Student: The target is a DUF7529 family protein from Halobacteria: MGSIDDADRADAVASRVRPVWDRVIEDAAATAEAYREDGWDAIVCHPGDVTAVGDADVERADARTGIDVLVPDDEFERVAAAVEGTGAFDEVDVFRAEENGIVFVVAALENTTAETTILVPAYYDVRSAENFLATIAREGELRLHVRPLDCRRVFTFAQDDPSPFLPADGG
The starting nanobody, numbered sequentially along its chain, is: QLQLVESGGGLVQAGGSLRLSCTASGSVDNAGWFRQGPGKEREFVAYIEVEDGSTYYADSVKGRFTISRDNAKNTLYLQMNSLKSEDTAVYYCAAIVDLNVNIEVWGKGTRVTVSS

Folding the sequences together gives this model.
Amino acid sequence: MGSIDDADRADAVASRVRPVWDRVIEDAAATAEAYREDGWDAIVCHPGDVTAVGDADVERADARTGIDVLVPDDEFERVAAAVEGTGAFDEVDVFRAEENGIVFVVAALENTTAETTILVPAYYDVRSAENFLATIAREGELRLHVRPLDCRRVFTFAQDDPSPFLPADGG
Amino acid sequence: QLQLVESGGGLVQAGGSLRLSCTASGSVDNAGWFRQGPGKEREFVAYIEVEDGSTYYADSVKGRFTISRDNAKNTLYLQMNSLKSEDTAVYYCAAIVDLNVNIEVWGKGTRVTVSS
Repeated sequence: MGSIDDADRADAVASRVRPVWDRVIEDAAATAEAYREDGWDAIVCHPGDVTAVGDADVERADARTGIDVLVPDDEFERVAAAVEGTGAFDEVDVFRAEENGIVFVVAALENTTAETTILVPAYYDVRSAENFLATIAREGELRLHVRPLDCRRVFTFAQDDPSPFLPADGG
Repeated sequence: QLQLVESGGGLVQAGGSLRLSCTASGSVDNAGWFRQGPGKEREFVAYIEVEDGSTYYADSVKGRFTISRDNAKNTLYLQMNSLKSEDTAVYYCAAIVDLNVNIEVWGKGTRVTVSS
């Protein structure tokens, strides 16, 4: 498999993601408004980079398995304030869609006591996620990593029931 | 805000020694040192467990580097002896803090240059 084939596949993935991604972001914003109407604080992330990493893909000592989500610095600081100031994020609600072999999610990470949610849009291409999906199946856990560009702090939310994040037909 | 600040880097002759420090603004759990040389990927150097003080080292530094910590000062140390030009890198400390979310924290790094 040459580098030309990889570049063509990456372009094809990007073309499948882009038109749906705007709707996912709009759905996250609408979900945040629903939370706020119910009296919750809601933080909406607008990821710049999203990577699904399996343990066979980890070649660097600081690489992380799971879904790695890069968020803008100002959004990261709001996430940090919530995590460090409000206690445990103990629940997740996942809004999932699948189009053309891409799984799209909005993960609503919930602190039910503080009535605070962090809404994290993400996606992965099922056709190239074999290592990531195999890792989840072996570990029985999904990790969601939220980080700023400089990567000096990374918050990892571990989910012991990964099924809401998985492809619907796989289950 | 938990922060890690490295210090002690600088220019040193081959065969020399440096001690790096990493001061945390609060209590940390497991902690370690990583480094990134010119044009290379970041790599593991040394790690120390909070519970039993067990230490682990990359093969490339075993016998030359020693990791230690002073919990009263929230400070992690890396004693580097018998330095070689290939030890030239930016050295980062990293720590894990468990506040019901796993928080991984990294310092900005401190540069070590080993001249021949």

Tutor: The structures and binding effects here are model predictions, so experiments might show something different.

Student: Is binding impaired by N102H/I103M in the binder?

Tutor: Not at all; it's predicted to be enhanced. H102 keeps the backbone hydrogen bond to target T156 and also rests against that residue. M103 stays on target F155 but loses the isoleucine's contact with target V83. The added packing at 102 may help, though the two effects can't be separated. This mutant becomes the template for further substitutions.

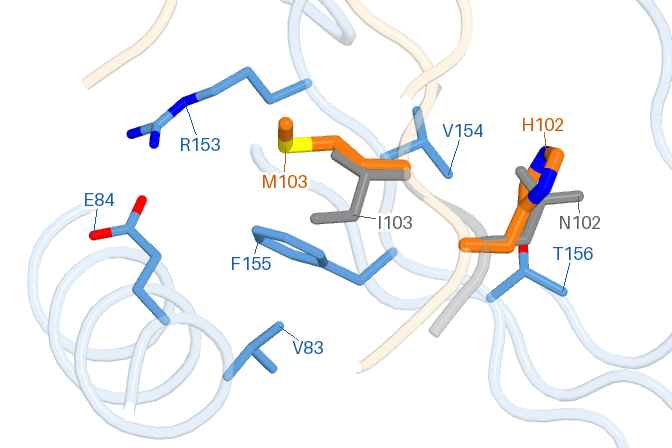
N102H/I103M near target V83, F155 and T156, with old side chains gray, new ones orange and target residues blue. Throughout, dashed lines are the polar contacts of just the one model drawn; the text counts only contacts that most of the models share.

Student: With H102Y/V105L, is binding tightened or loosened?

Tutor: Tightened, by the look of the prediction. Y102 retains the backbone bond to target T156 without the histidine's packing, and L105 lies against target R153 as valine did. Elsewhere, binder L99 reaches target V83, and binder N100 gains a hydrogen bond to the backbone of target F89, so the loop may be settling better. Both substitutions enter the template.

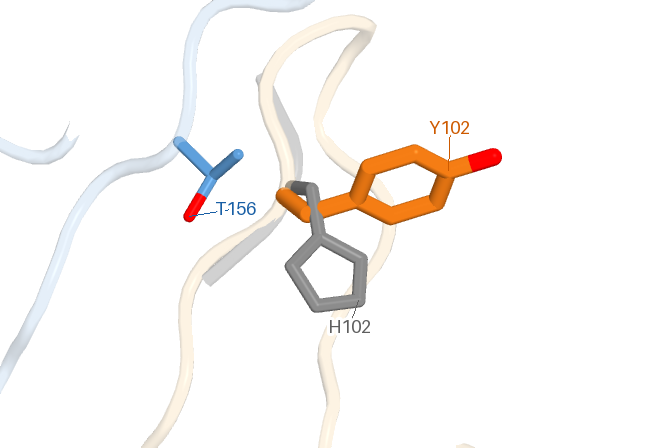
H102Y beside target T156.

Student: Does E104R/L105M strengthen binding?

Tutor: No, predicted binding gets far weaker, with no reliable bound structure. The template's E104 forms a salt bridge with target R64 and a backbone bond with target V154. Arginine would put two positive charges together, a plausible cause, although the leucine on target R153 is replaced too.

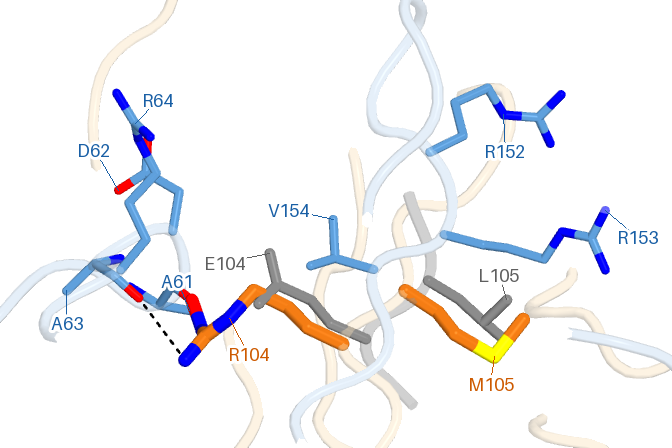
E104R/L105M near target R64, R153 and V154.

Student: If N100V/V101I/L105Q were made, would you call the result a stronger or weaker binder?

Tutor: Much weaker in the model, which can't place it with confidence. Valine lacks the amide that N100 can offer the backbone of target F89. Isoleucine adds bulk where V101 nestles among target V83, F89, F155 and F157, and glutamine makes the contact with target R153 more polar. Any of these could contribute.

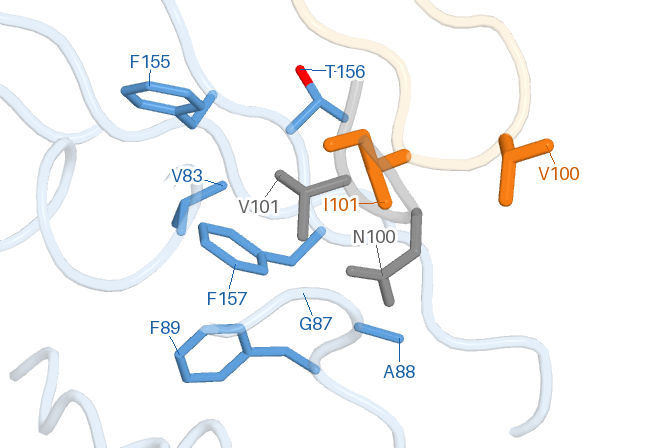
N100V/V101I among target V83, A88, F89 and F157.

Student: Does Y102S/E104W/L105D leave binding intact?

Tutor: No, it's predicted to impair binding severely, leaving the pose uncertain. Tryptophan can't replace the charge pairing of E104 with target R64. Aspartate might seem suited to target R153, but it gives up leucine's nonpolar packing. Serine's part is unclear.

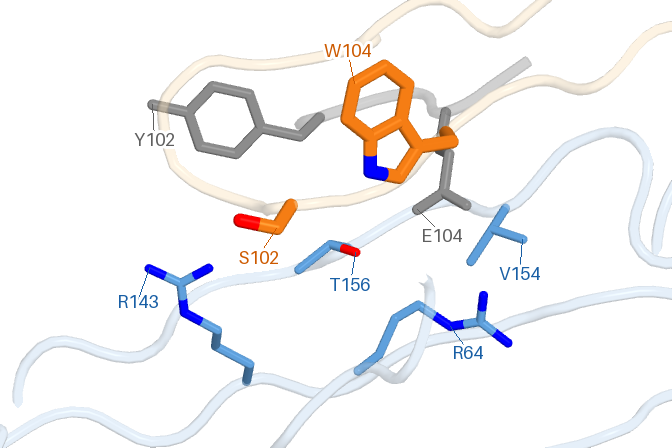
Y102S/E104W laid onto the template's pose, near target R64 and T156.

Student: How would you characterise the impact of V101W/Y102S on the bound state?

Tutor: The modelled bound state is greatly destabilised. S102 keeps the backbone bond to target T156, while W101 retains valine's partners and adds target L109, I118, V146 and T156. No lost contact explains the drop. Perhaps the large indole strains the fit in this hydrophobic pocket, or serine supports the extended backbone less well.

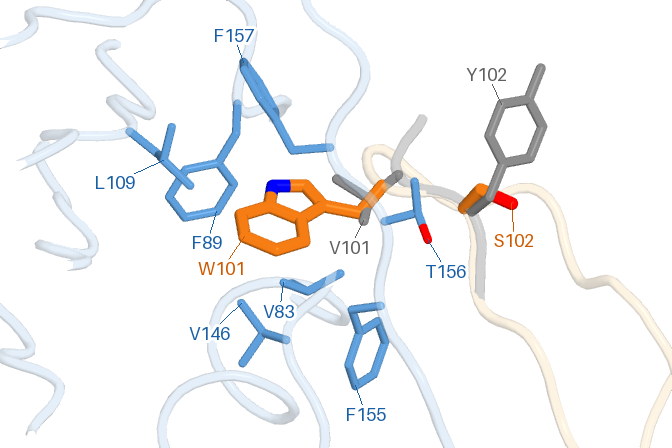
V101W/Y102S with target F89, L109, V146 and T156.

Student: Is binding impaired by L99E/Y102I/M103I?

Tutor: Not at all; the model has it enhanced. E99 gives up leucine's contact with target V83 and finds no steady partner. I102 keeps the backbone bond to target T156, I103 stays on target F155, and binder N100 now also leans on target F89. Isoleucines favor extended strands, which may help the pairing with the target's strand, but no substitution is isolated. All three join the template.

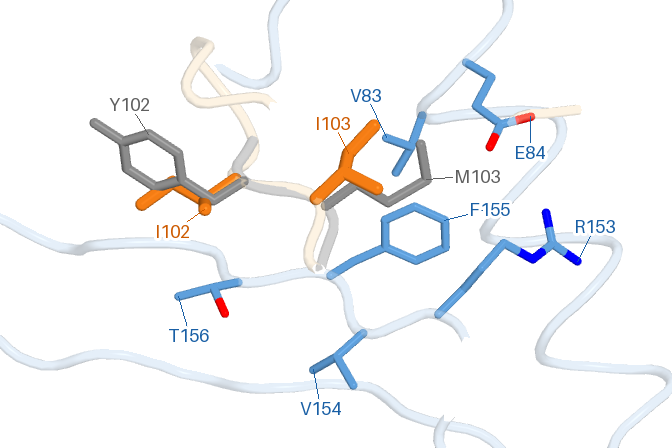
Y102I/M103I beside target F155 and T156.

Student: With V101I/I103P/E104T, is binding tightened or loosened?

Tutor: Greatly loosened, going by the prediction, and no dependable pose emerges. Threonine lacks the charge for target R64, proline may distort the strand lying over target F155, and isoleucine may crowd the pocket around binder position 101.

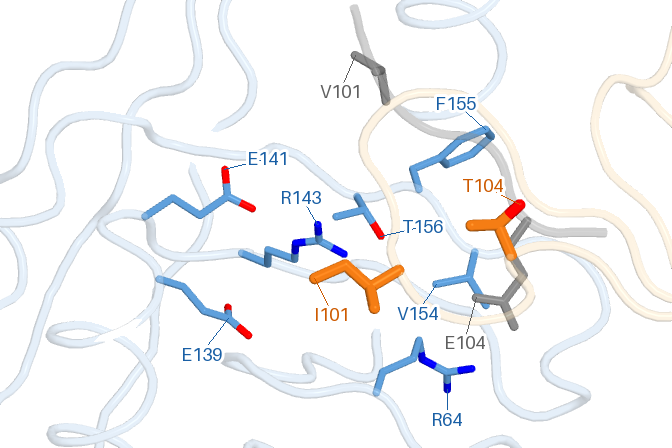
V101I/E104T laid onto the template's pose, with target R64, V154 and F155.

Student: Does I103V/E104D strengthen binding?

Tutor: No, computed binding gets much weaker, and the binder's placement is unresolved. Both substitutions keep the chemistry but remove a carbon. Aspartate may fall short of target R64, or valine may cover target F155 less well, suggesting that reach matters here.

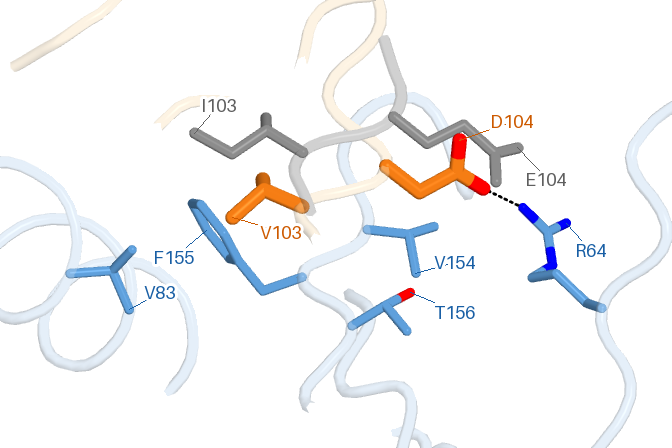
I103V/E104D near target R64 and F155.

Student: Would I102F/E104W make a stronger or weaker binder?

Tutor: Far weaker, the model says, with no trustworthy complex. Position 102 has already accommodated histidine and tyrosine while bonding to target T156, so suspicion falls more on replacing the glutamate that pairs with target R64.

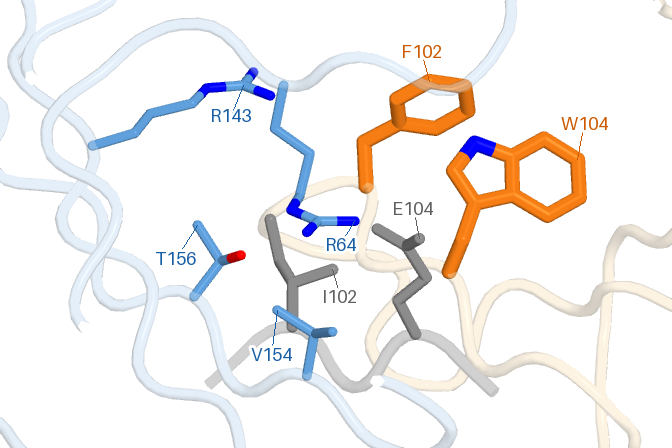
I102F/E104W laid onto the template's pose, near target R64 and T156.

Student: Does V101P/I103R leave binding intact?

Tutor: Yes, predicted binding is essentially untouched. P101 keeps valine's hydrophobic partners and adds target T156. R103 lies on target F155 and also V83, presumably using its nonpolar stem. Binder N100 trades packing on target F89 for a bond between their backbones, and binder Q1 leaves target R153. Compact proline seems to fit the pocket, but without a gain the template stays unchanged.

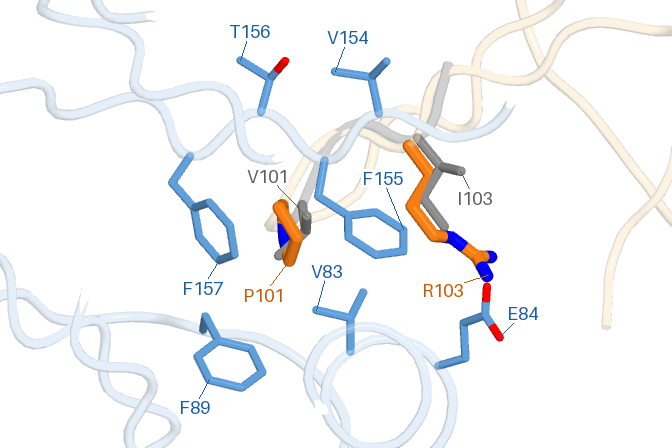
V101P/I103R among target V83, F89, F155 and F157.

Student: How does I102Y/I103L affect the bound state?

Tutor: It's destabilised in the model. Y102 adds packing against target T156, and L103 touches target R153 as well as F155. However, binder N100 loses both its packing and its hydrogen bond with target F89, bonding to the backbone of target G87 instead. That shift may outweigh the new contacts.

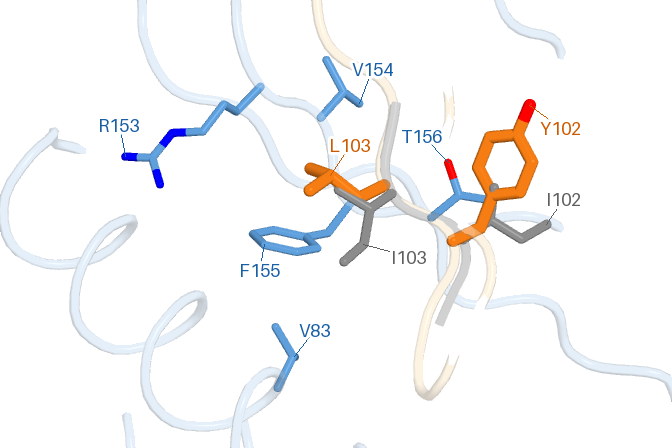
I102Y/I103L beside target R153, F155 and T156.

Student: Is binding impaired by N100W/V101T/E104V?

Tutor: Yes, heavily impaired in the prediction, which settles on no clear pose. The mutant loses the asparagine beside target F89 and the acid facing target R64, and brings a hydroxyl to the hydrophobic pocket. Their shares in the loss are unknown.

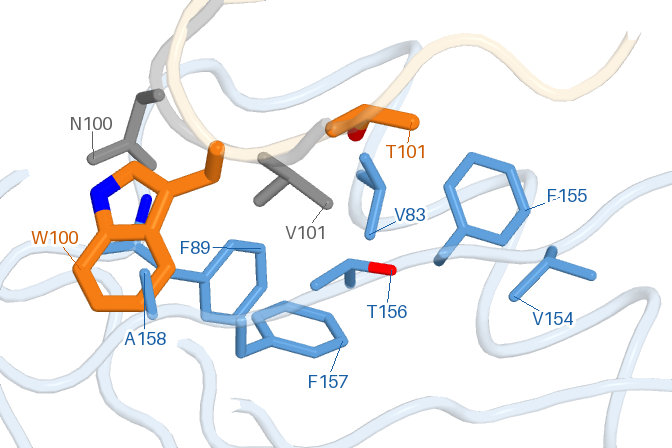
N100W/V101T near target V83, F89 and F157.

Student: With V101L/I103L, is binding tightened or loosened?

Tutor: Sharply loosened, by the look of the model. L101 still meets target V83, F155 and F157 but misses F89, while L103 adds target R153. Binder N100 again lets go of target F89 and touches G87. Hydrophobicity alone seems insufficient; side-chain shape may decide how the loop sits.

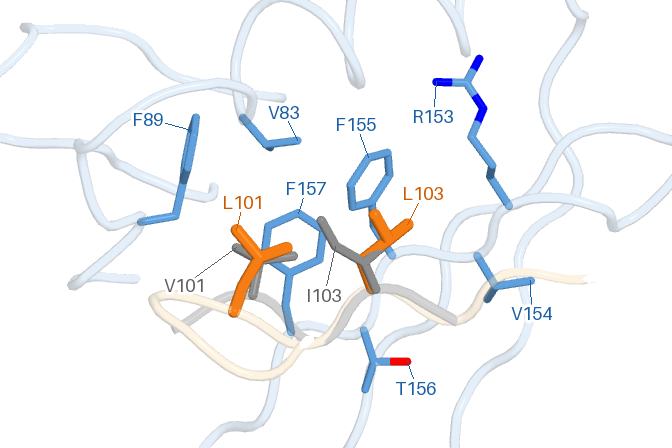
V101L/I103L with target V83, F89, R153 and F155.

Student: Does I103L/L105Y strengthen binding?

Tutor: No, binding is expected to be far weaker. The template's I103 and L105 rest on target F155 and R153. Different branching and a bulky ring might disturb that fit, but there is no credible pose to show how.

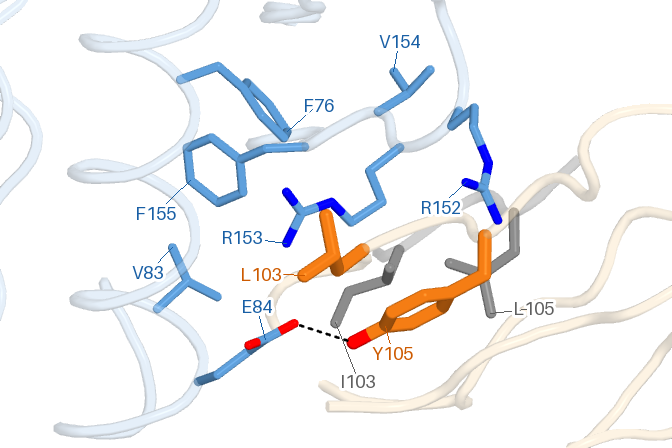
I103L/L105Y near target R153 and F155.

Student: If I102P/E104W were made, would the binder be stronger or weaker?

Tutor: Much weaker, as predicted without any convincing bound arrangement. Proline has no backbone NH and could disrupt the pairing of position 102 with target T156, while tryptophan again removes the acid that meets target R64.

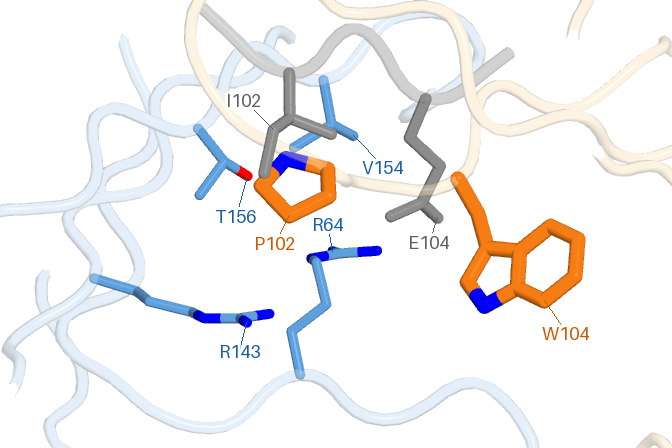
I102P/E104W laid onto the template's pose, near target R64, V154 and T156.

Student: Does N100H/I103R leave binding intact?

Tutor: No, it impairs predicted binding. R103 keeps target F155, adds V83 and forms a salt bridge with target E84. H100 holds on to target A88 but loses the packing and hydrogen bond with F89. Since I103R is tolerated alongside V101P, histidine is the likelier cause.

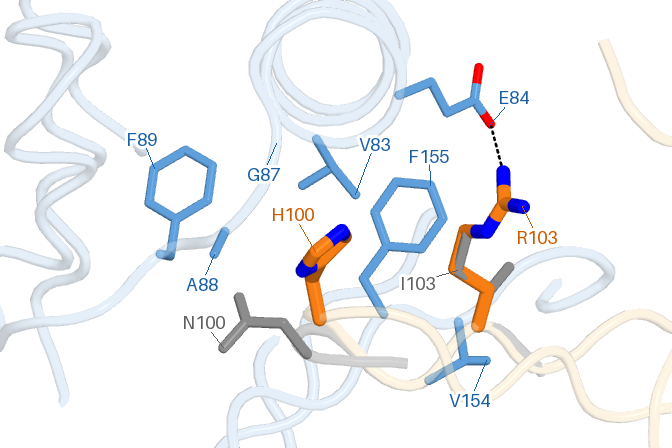
N100H/I103R near target E84, A88, F89 and F155.

Student: Which design comes out best overall?

Tutor: The template carrying L99E/N102I/V105L relative to the start, with position 103 back at isoleucine. Its modelled interface is confident, and it's predicted to bind far better than the starting nanobody: QLQLVESGGGLVQAGGSLRLSCTASGSVDNAGWFRQGPGKEREFVAYIEVEDGSTYYADSVKGRFTISRDNAKNTLYLQMNSLKSEDTAVYYCAAIVDENVIIELWGKGTRVTVSS

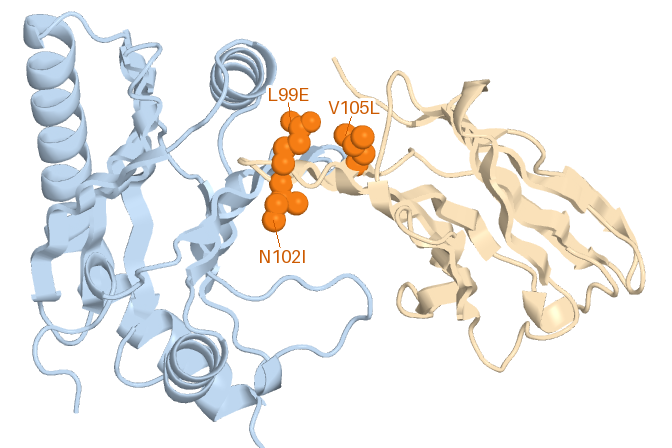
The final complex, with the target pale blue, the binder pale orange and side chains that differ from the start as orange spheres.

Student: What does this target want from a binder?

Tutor: The predictions favor an extended strand, with binder positions 102, 104 and 106 bonding backbone to backbone with target T156, V154 and R152. They favor asparagine at 100 against target F89, a compact nonpolar residue such as valine at 101 in the hydrophobic pocket, and glutamate at 104 for target R64. Position 102 accepts several side chains, with isoleucine in the best design. Isoleucine at 103 and leucine at 105 cover target F155 and R153, while binder R42 pairs with target D62.

They argue against enlarging 101, putting proline at 102 or 103, using leucine at 103, replacing E104 even with aspartate, or pulling the loop off target F89. Because every mutant combines substitutions, each of these preferences remains an inference.